User: The target is a UspA domain-containing protein from Halobacteria, possibly just one domain of it.

Target sequence: MYERILVATDGSSGTEAILDHAIATAEPYDATVTPLYVVDSRVVRSASDRDPDDVREELESAGEDALATAADRLEDAGIDVETERRNGNPEREILSVADDIDADLVVLGSHGKSPREKVAGLGSVSESVVKNADRPVMVTRLPDE

Starting binder, a 66-residue miniprotein: EEPFEELFDIFANSPDFGILKLGNIMAVADPDGTFRLYVNGEEVLVTDDPEEAKEAVRKYLEAMEQ

Predicted structure:
Amino acid sequence: MYERILVATDGSSGTEAILDHAIATAEPYDATVTPLYVVDSRVVRSASDRDPDDVREELESAGEDALATAADRLEDAGIDVETERRNGNPEREILSVADDIDADLVVLGSHGKSPREKVAGLGSVSESVVKNADRPVMVTRLPDE
Amino acid sequence: EEPFEELFDIFANSPDFGILKLGNIMAVADPDGTFRLYVNGEEVLVTDDPEEAKEAVRKYLEAMEQ
């Protein structure tokens, strides 16, 4: 039974497809969906020619917008929503939040890169979550633009 | 029906390809309609029939609950 579904979003254009999967999964079980945005601390640190506080604020603002959009979509579908924002390493924070909320399912998207790997060329965050999660994971592979 | 079956149907009917990881089972749907199943990293099934793929997932899930 799926009662708690974690949706990891980076706020990209593929988020709607990920949310569609989460909604379809949540409706039969009256599940709560938790959209998660992770402010990637590596991105903040790698912007060496900018003020780190400005970069963090930009990412935090983008994350708040992405979470608000996700929450509106889920609420319009009649889904109970609890958003989460974390700061740190995305794959670690996704696994940590999944543990904290006792998620029954983790849903995330991946922009495919290379077809030569057996797991279909996942992005590094998605690959790490798929390999290390101790619960069901669904990845929506997004088409290249 | 088992909870994985609804999840599998959602995954299998996606208009793009996707991945469903269930324990040590990994199901991959390719854009051309091919399903690939891996158990502990070993490819155990390749099929273009989503019902065959779903039955295989059921079989391996039941074996693992022993």

How does the binder sit?

Model: Every structure and outcome here is computed, and none is measured. The binder's first strand runs alongside a target strand, with Ile19 and Lys21 making backbone hydrogen bonds to target Val139 and Val137. Its first helix lies against target Tyr2, Ala24, Thr25, Pro28, Tyr29, Leu105 and Met138. This design is the first reference, the best so far, on which each candidate's replacements are made.

User: Is Pro3→Met + Phe17→Asn predicted to be better, worse or a tie?

Model: A tie, so the reference stays. Met3, in the first helix, keeps proline's contact with target Tyr2 and adds Met1. In the loop, Phe17 only grazes target Thr140 and Arg141, whereas Asn17 hydrogen-bonds to His21 and touches Met138. These additions bring no clear benefit.

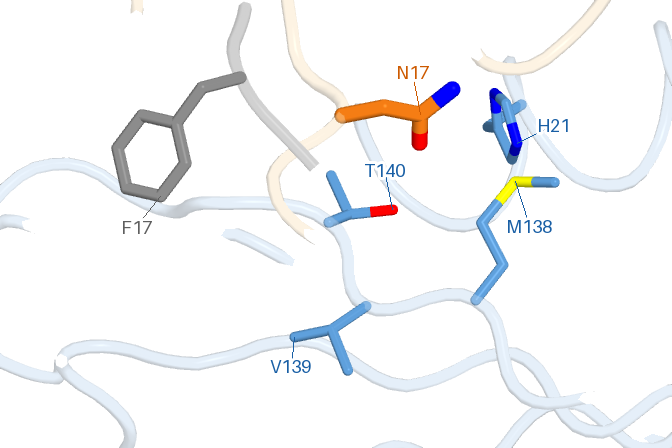
Phe17→Asn near target His21 and Met138, with the old binder overlaid on the new pose; close-ups show old side chains in gray, new ones in orange and target residues in blue. The close-ups each come from a single predicted structure, whose polar contacts are dashed; the text goes by what most predictions agree on, which may be fewer bonds.

User: Where does Lys21→Thr land relative to the reference?

Model: On par in the prediction. Threonine keeps the strand pairing and the packing on target Val130, trading lysine's hydrogen bond to the Val130 backbone for one to Val137. Lysine's charge seems dispensable.

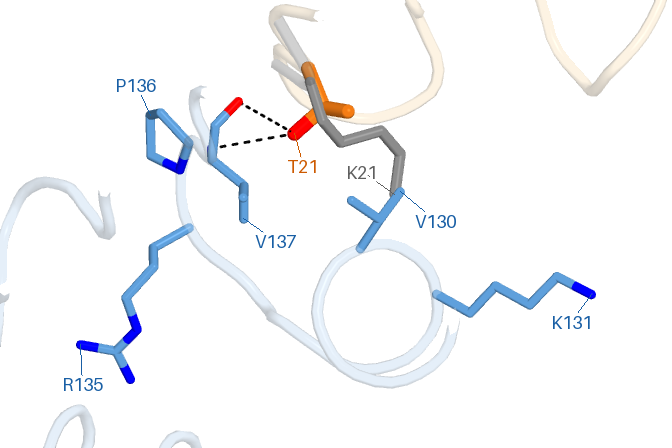
Lys21→Thr beside target Val130 and Val137.

User: What does Pro3→Met alone do to predicted affinity?

Model: Leaves it about unchanged. Packing on target Tyr2 gives way to a backbone hydrogen bond with it, apparently an even exchange. The starting design remains the reference.

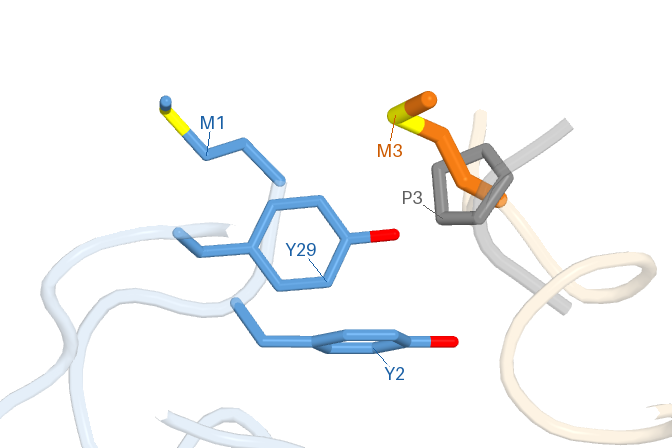
Pro3→Met near target Met1, Tyr2 and Tyr29.

User: How would you tag Leu7→Ile + Leu22→Ala?

Model: Predicted worse. Ile7 still meets target Tyr2, Leu105 and Met138, and Ala22, on the first strand, still meets Pro136. Isoleucine branches closer to the backbone and alanine is smaller, so either might fit less snugly, but the contacts don't settle it.

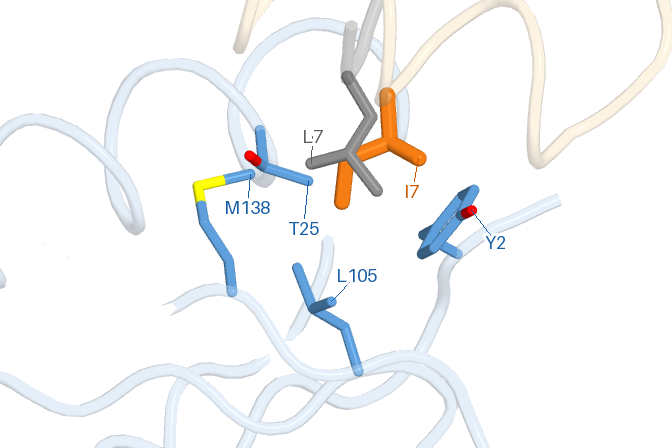
Leu7→Ile among target Tyr2, Leu105 and Met138.

User: And where does Ile19→Val fall?

Model: Above the reference in the prediction, and it takes over that role. Valine preserves the pairing with target Val139 and the packing on Leu122 and Val139. Binder Arg36 gains a hydrogen bond to the target's Val119 backbone, while binder Met26 leaves Val119. A smaller side chain that still suits a strand may let the neighbors settle better.

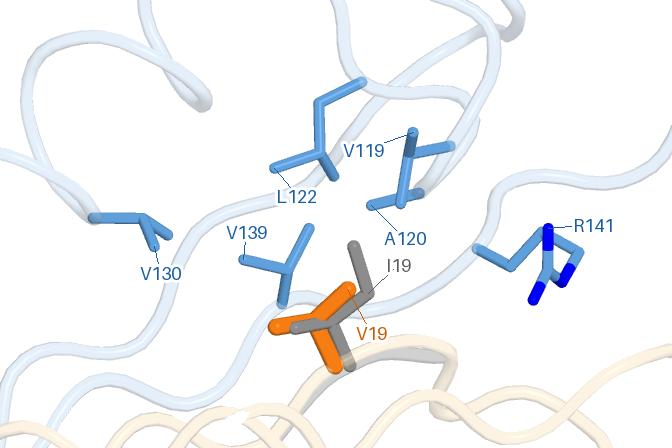
Ile19→Val beside target Leu122 and Val139.

User: What happens to expected affinity with Leu20→Ser?

Model: It falls sharply, and no reliable bound arrangement emerges. Leu20 projects from the pairing strand onto target Met138. Small, polar serine probably cannot cover that hydrophobic side chain, though there are no dependable new contacts to examine.

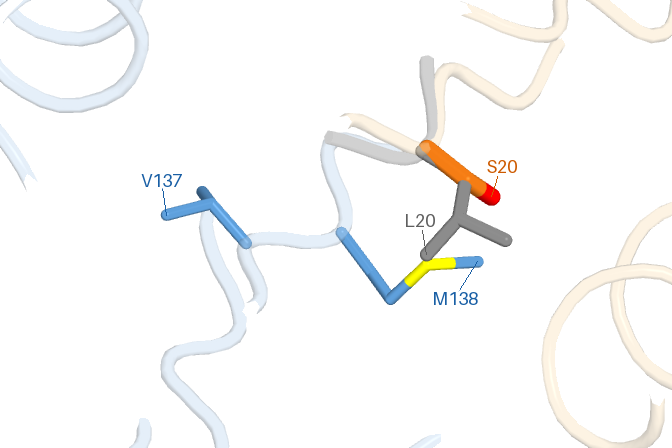
Leu20→Ser near target Val137 and Met138.

User: Better, worse or tie for Lys21→Trp?

Model: Predicted far worse. Tryptophan keeps the pairing and packs on target Val130 and Val137, but lysine's side-chain hydrogen bond goes, as does binder Arg36's bond to target Val119. Since threonine is tolerated, the ring's bulk or the loss of that polar contact is the likely problem.

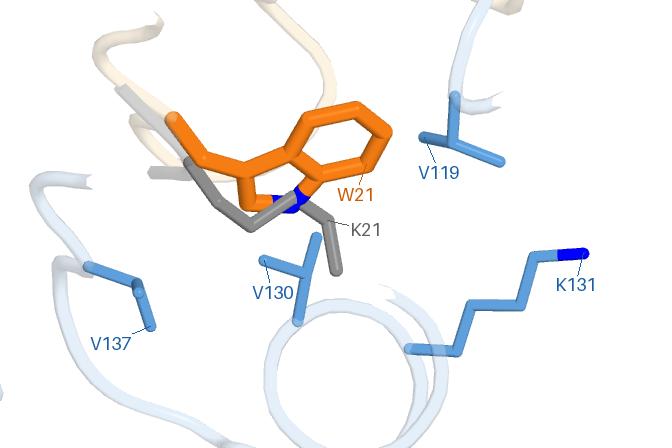
Lys21→Trp beside target Val130 and Val137.

User: Where does Ser14→Leu + Phe17→Asn stand?

Model: Above the reference, by prediction, so both carry forward alongside Val19. Leu14 packs on target His21 where serine made a hydrogen bond, and binder Pro15's backbone now bonds to that histidine. Phe17's packing on target His21, Met138 and Thr140 gives way to glancing contacts from Asn17. The loop may fit better around the histidine, but neither replacement is tested alone.

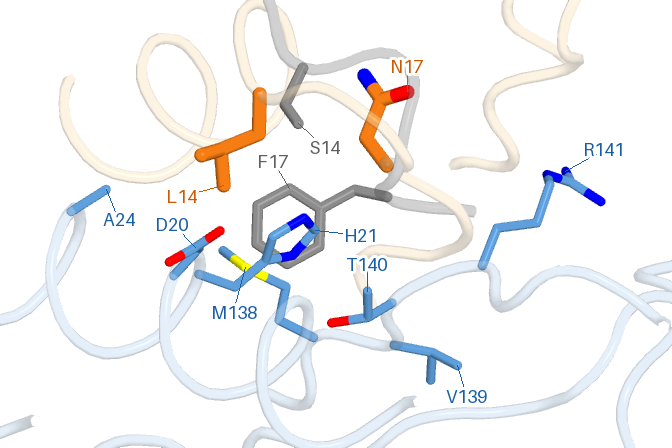
Ser14→Leu + Phe17→Asn near target His21, Met138, Thr140 and Arg141.

User: How does Glu6→Met affect predicted affinity?

Model: Lowers it greatly. Glu6, in the first helix, hydrogen-bonds to target Tyr29. Methionine touches Tyr29 and Asp104 without that bond. The binder shifts, and its Leu7 leaves target Tyr2, Leu105 and Met138, suggesting that glutamate helps position the helix.

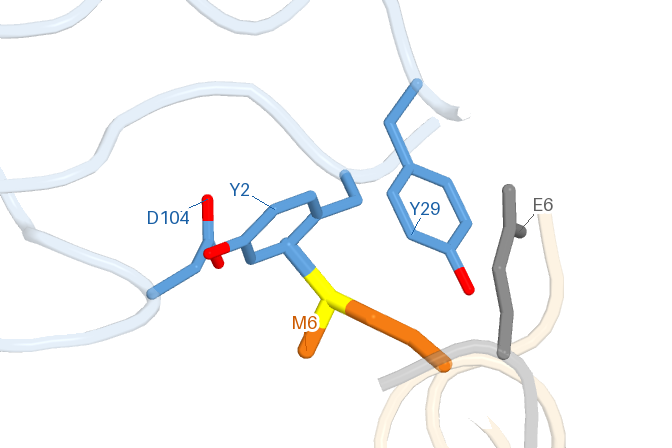
Glu6→Met near target Tyr29 and Asp104, with the old binder overlaid on the new pose.

User: Which tag fits Gly18→Ile + Ala29→Ser?

Model: Worse, as modelled. Ile18, on the first strand, packs on target His21 and Met138 but loses glycine's backbone bond to Val139. Ser29, on the second, loses alanine's backbone bond to target Arg141. Binder Leu7 and Phe11 also leave Met138. The pair alone can't assign blame.

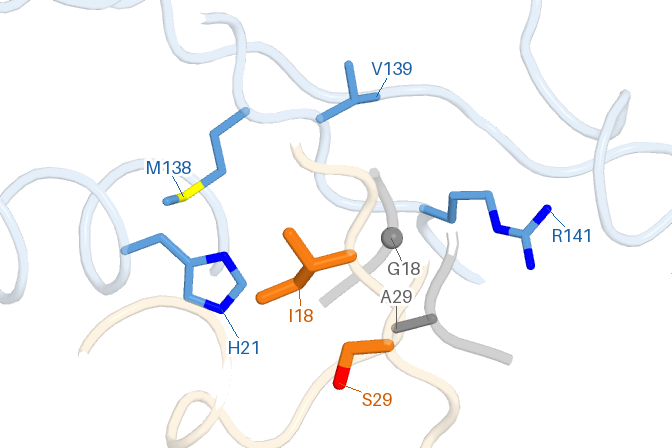
Gly18→Ile + Ala29→Ser near target His21, Met138, Val139 and Arg141.

User: Where does Gly18→Ile land by itself?

Model: Far below the reference in the prediction. The same pairing and Met138 contacts vanish, along with binder Pro15's bond to target His21. A side chain here seems to crowd out its neighbors. Why adding Ser29 softens the loss is unclear.

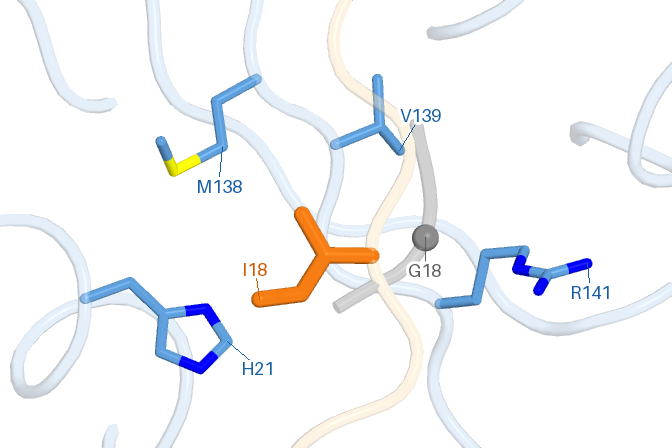
Gly18→Ile beside target His21, Met138 and Val139.

User: What does Pro3→Met + Gly18→Ile do to computed affinity?

Model: Lowers it greatly. Met3 engages target Met1 and Tyr2 more than proline does, but Ile18 again loses the bond to target Val139, and the binder's helix loses Met138. Extra contact at the periphery apparently cannot compensate.

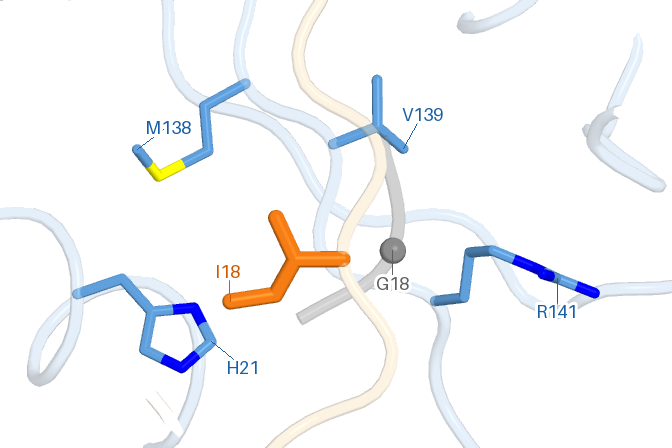
Gly18→Ile, in the candidate also carrying Pro3→Met, near target His21, Met138 and Val139.

User: Your tag for Val28→Pro + Tyr38→Phe?

Model: Predicted far worse. Val28 and Tyr38, on the second and third strands, rest on target Ala120 and Val119 respectively, and neither replacement keeps a steady contact. Proline lacks the backbone NH that strands pair through, and phenylalanine lacks tyrosine's hydroxyl. Either could matter.

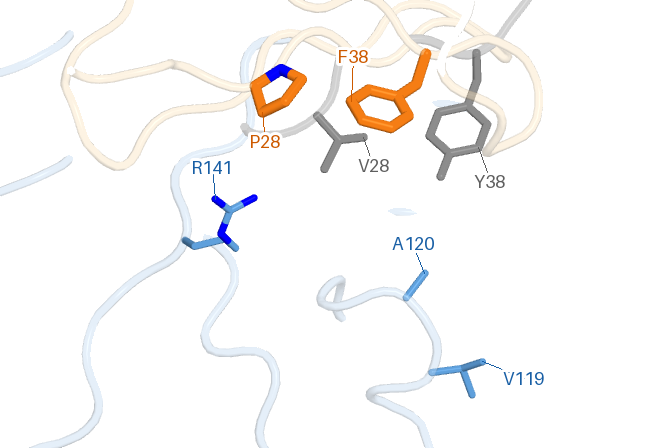
Val28→Pro + Tyr38→Phe near target Val119 and Ala120.

User: How does Ala53→Val compare with the reference?

Model: Far below it in the prediction. Neither residue, in the second helix, steadily touches the target. Yet binder Glu6 loses its bond to target Tyr29, and binder Leu7 leaves Leu105 and Met138. The extra bulk may disturb the binder's own packing and move its first helix.

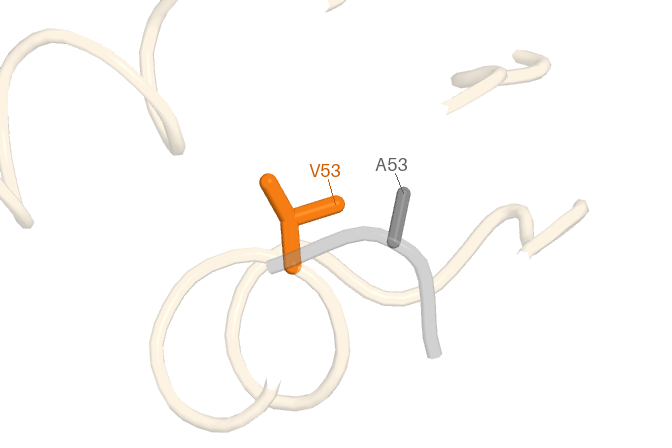
Ala53→Val, with no target residue close enough to be drawn.

User: And expected affinity with Leu14→Phe + Pro31→Gly?

Model: Much lower. These loop positions lose their packing on target His21 and Arg141 respectively. The binder shifts, losing its Glu6 bond to target Tyr29 and its Leu7 contacts with Leu105 and Met138. An oversized ring, a looser loop or both could be responsible.

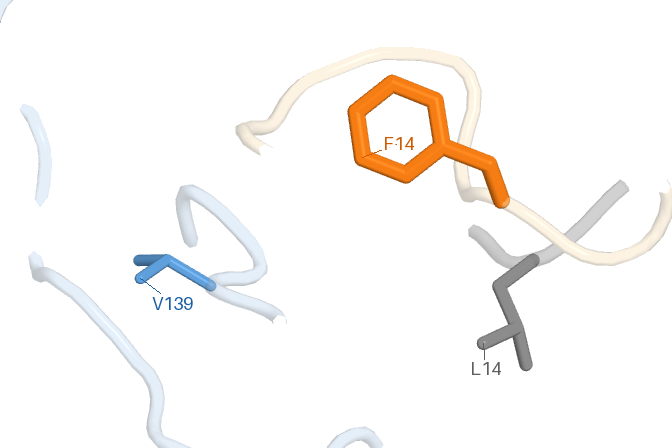
Leu14→Phe near target Val139, with the old binder overlaid on the new pose.

User: Is Ile10→Asn + Asn17→Gly better, worse or a tie?

Model: Predicted worse. Ile10's packing on the target helix at Ala24 and Thr25 becomes a hydrogen bond to Thr25. Gly17 gains a backbone bond to target Arg141, and binder Asp30 a salt bridge to it, but binder Phe11 leaves target Met138. The polar gains may not repay the lost hydrophobic packing, though the replacements aren't separated.

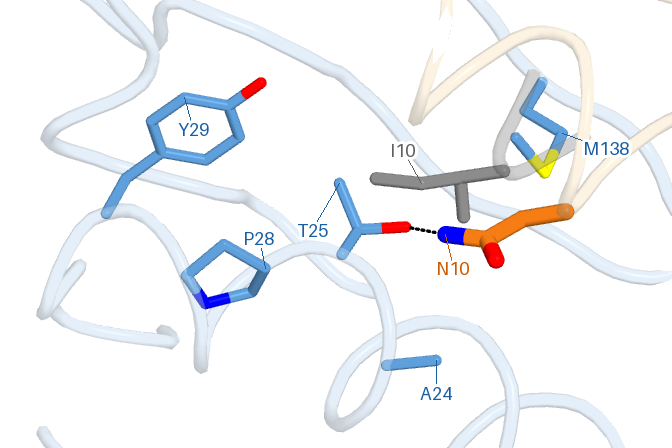
Ile10→Asn near target Ala24 and Thr25.

User: Where does Glu6→Leu land?

Model: Far below the reference, as modelled. Leucine packs on target Met1, Tyr2 and Tyr29 but, like methionine, loses the hydrogen bond to Tyr29. Hydrophobic contact seems a poor substitute here.

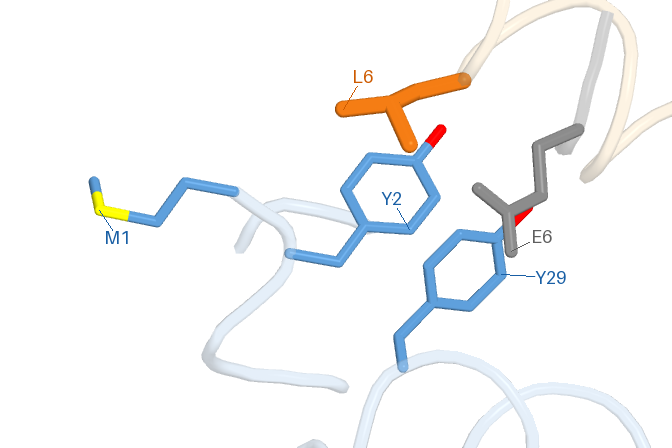
Glu6→Leu near target Met1, Tyr2 and Tyr29, with the old binder overlaid on the new pose.

User: What does Glu6→Arg + Met26→Ile do to predicted affinity?

Model: Lowers it. Arg6 packs on target Pro28 and Tyr29, but hydrogen-bonds to the Ala24 backbone instead of Tyr29. On the second strand, position 26 switches from target Ala120 to Val130. Losing the tyrosine bond fits the other Glu6 results, but Ile26 may contribute.

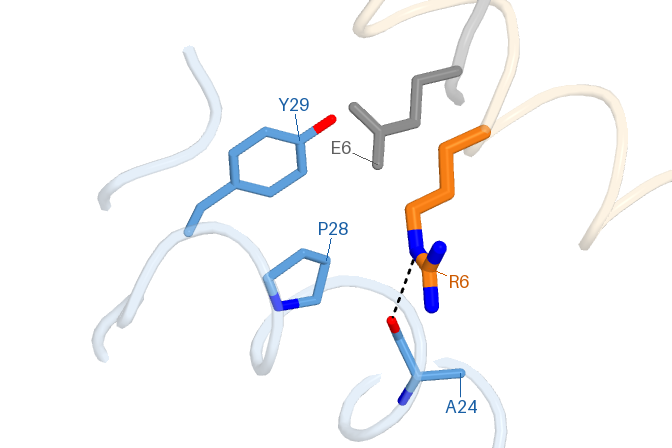
Glu6→Arg near target Ala24, Pro28 and Tyr29.

User: How would you tag Met26→Leu?

Model: A predicted tie, so it isn't kept. Methionine rests on target Ala120, whereas leucine only brushes Ala120 and Val130. Binder Lys21 gains a bond to the target's Ala133 backbone and packing on Val137, perhaps offsetting that.

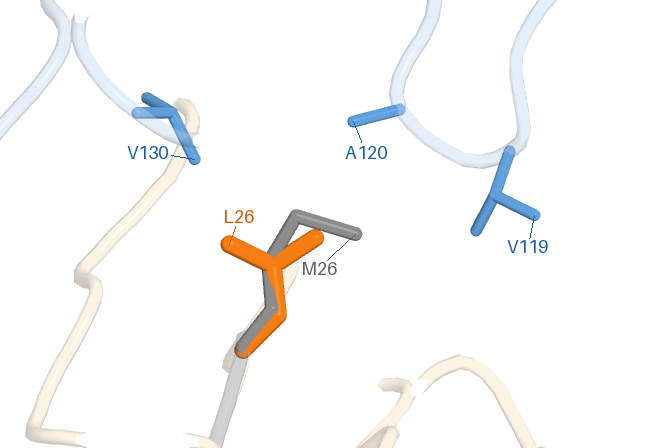
Met26→Leu near target Ala120 and Val130.

User: Which design is best overall?

Model: The one carrying Ser14→Leu + Phe17→Asn + Ile19→Val. It is predicted to bind far better than the start, with a confidently modelled interface.

Final sequence: EEPFEELFDIFANLPDNGVLKLGNIMAVADPDGTFRLYVNGEEVLVTDDPEEAKEAVRKYLEAMEQ

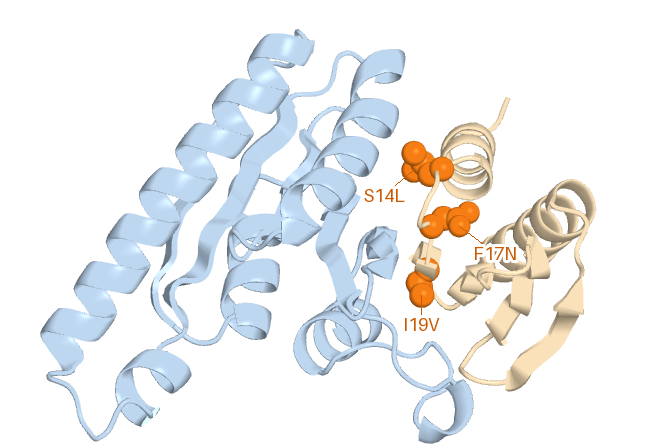
The final complex, with the target in pale blue, the binder in pale orange and side chains that differ from the start as orange spheres.

User: So what does this target want from a binder?

Model: The predictions favor backbone pairing along target Val137 to Arg141, with hydrophobic cover for Met138. On the binder's strand, that means glycine at 18, compact valine at 19, leucine at 20, and lysine or threonine at 21.

In the first helix, they favor Glu6 hydrogen-bonded to target Tyr29, with Leu7, Ile10 and Phe11 supplying nonpolar packing. The loop does best with Leu14 against target His21, together with Asn17. Binder Val28, Arg36 and Tyr38 meet the target's Val119 and Ala120 loop, though their individual importance is untested. Position 3 tolerates methionine, and 26 tolerates leucine.

The predictions argue against hydrophobic replacements at 6, isoleucine at 18, serine at 20 and tryptophan at 21. They also warn against extra bulk at 53, which seems able to unsettle the interface without touching the target.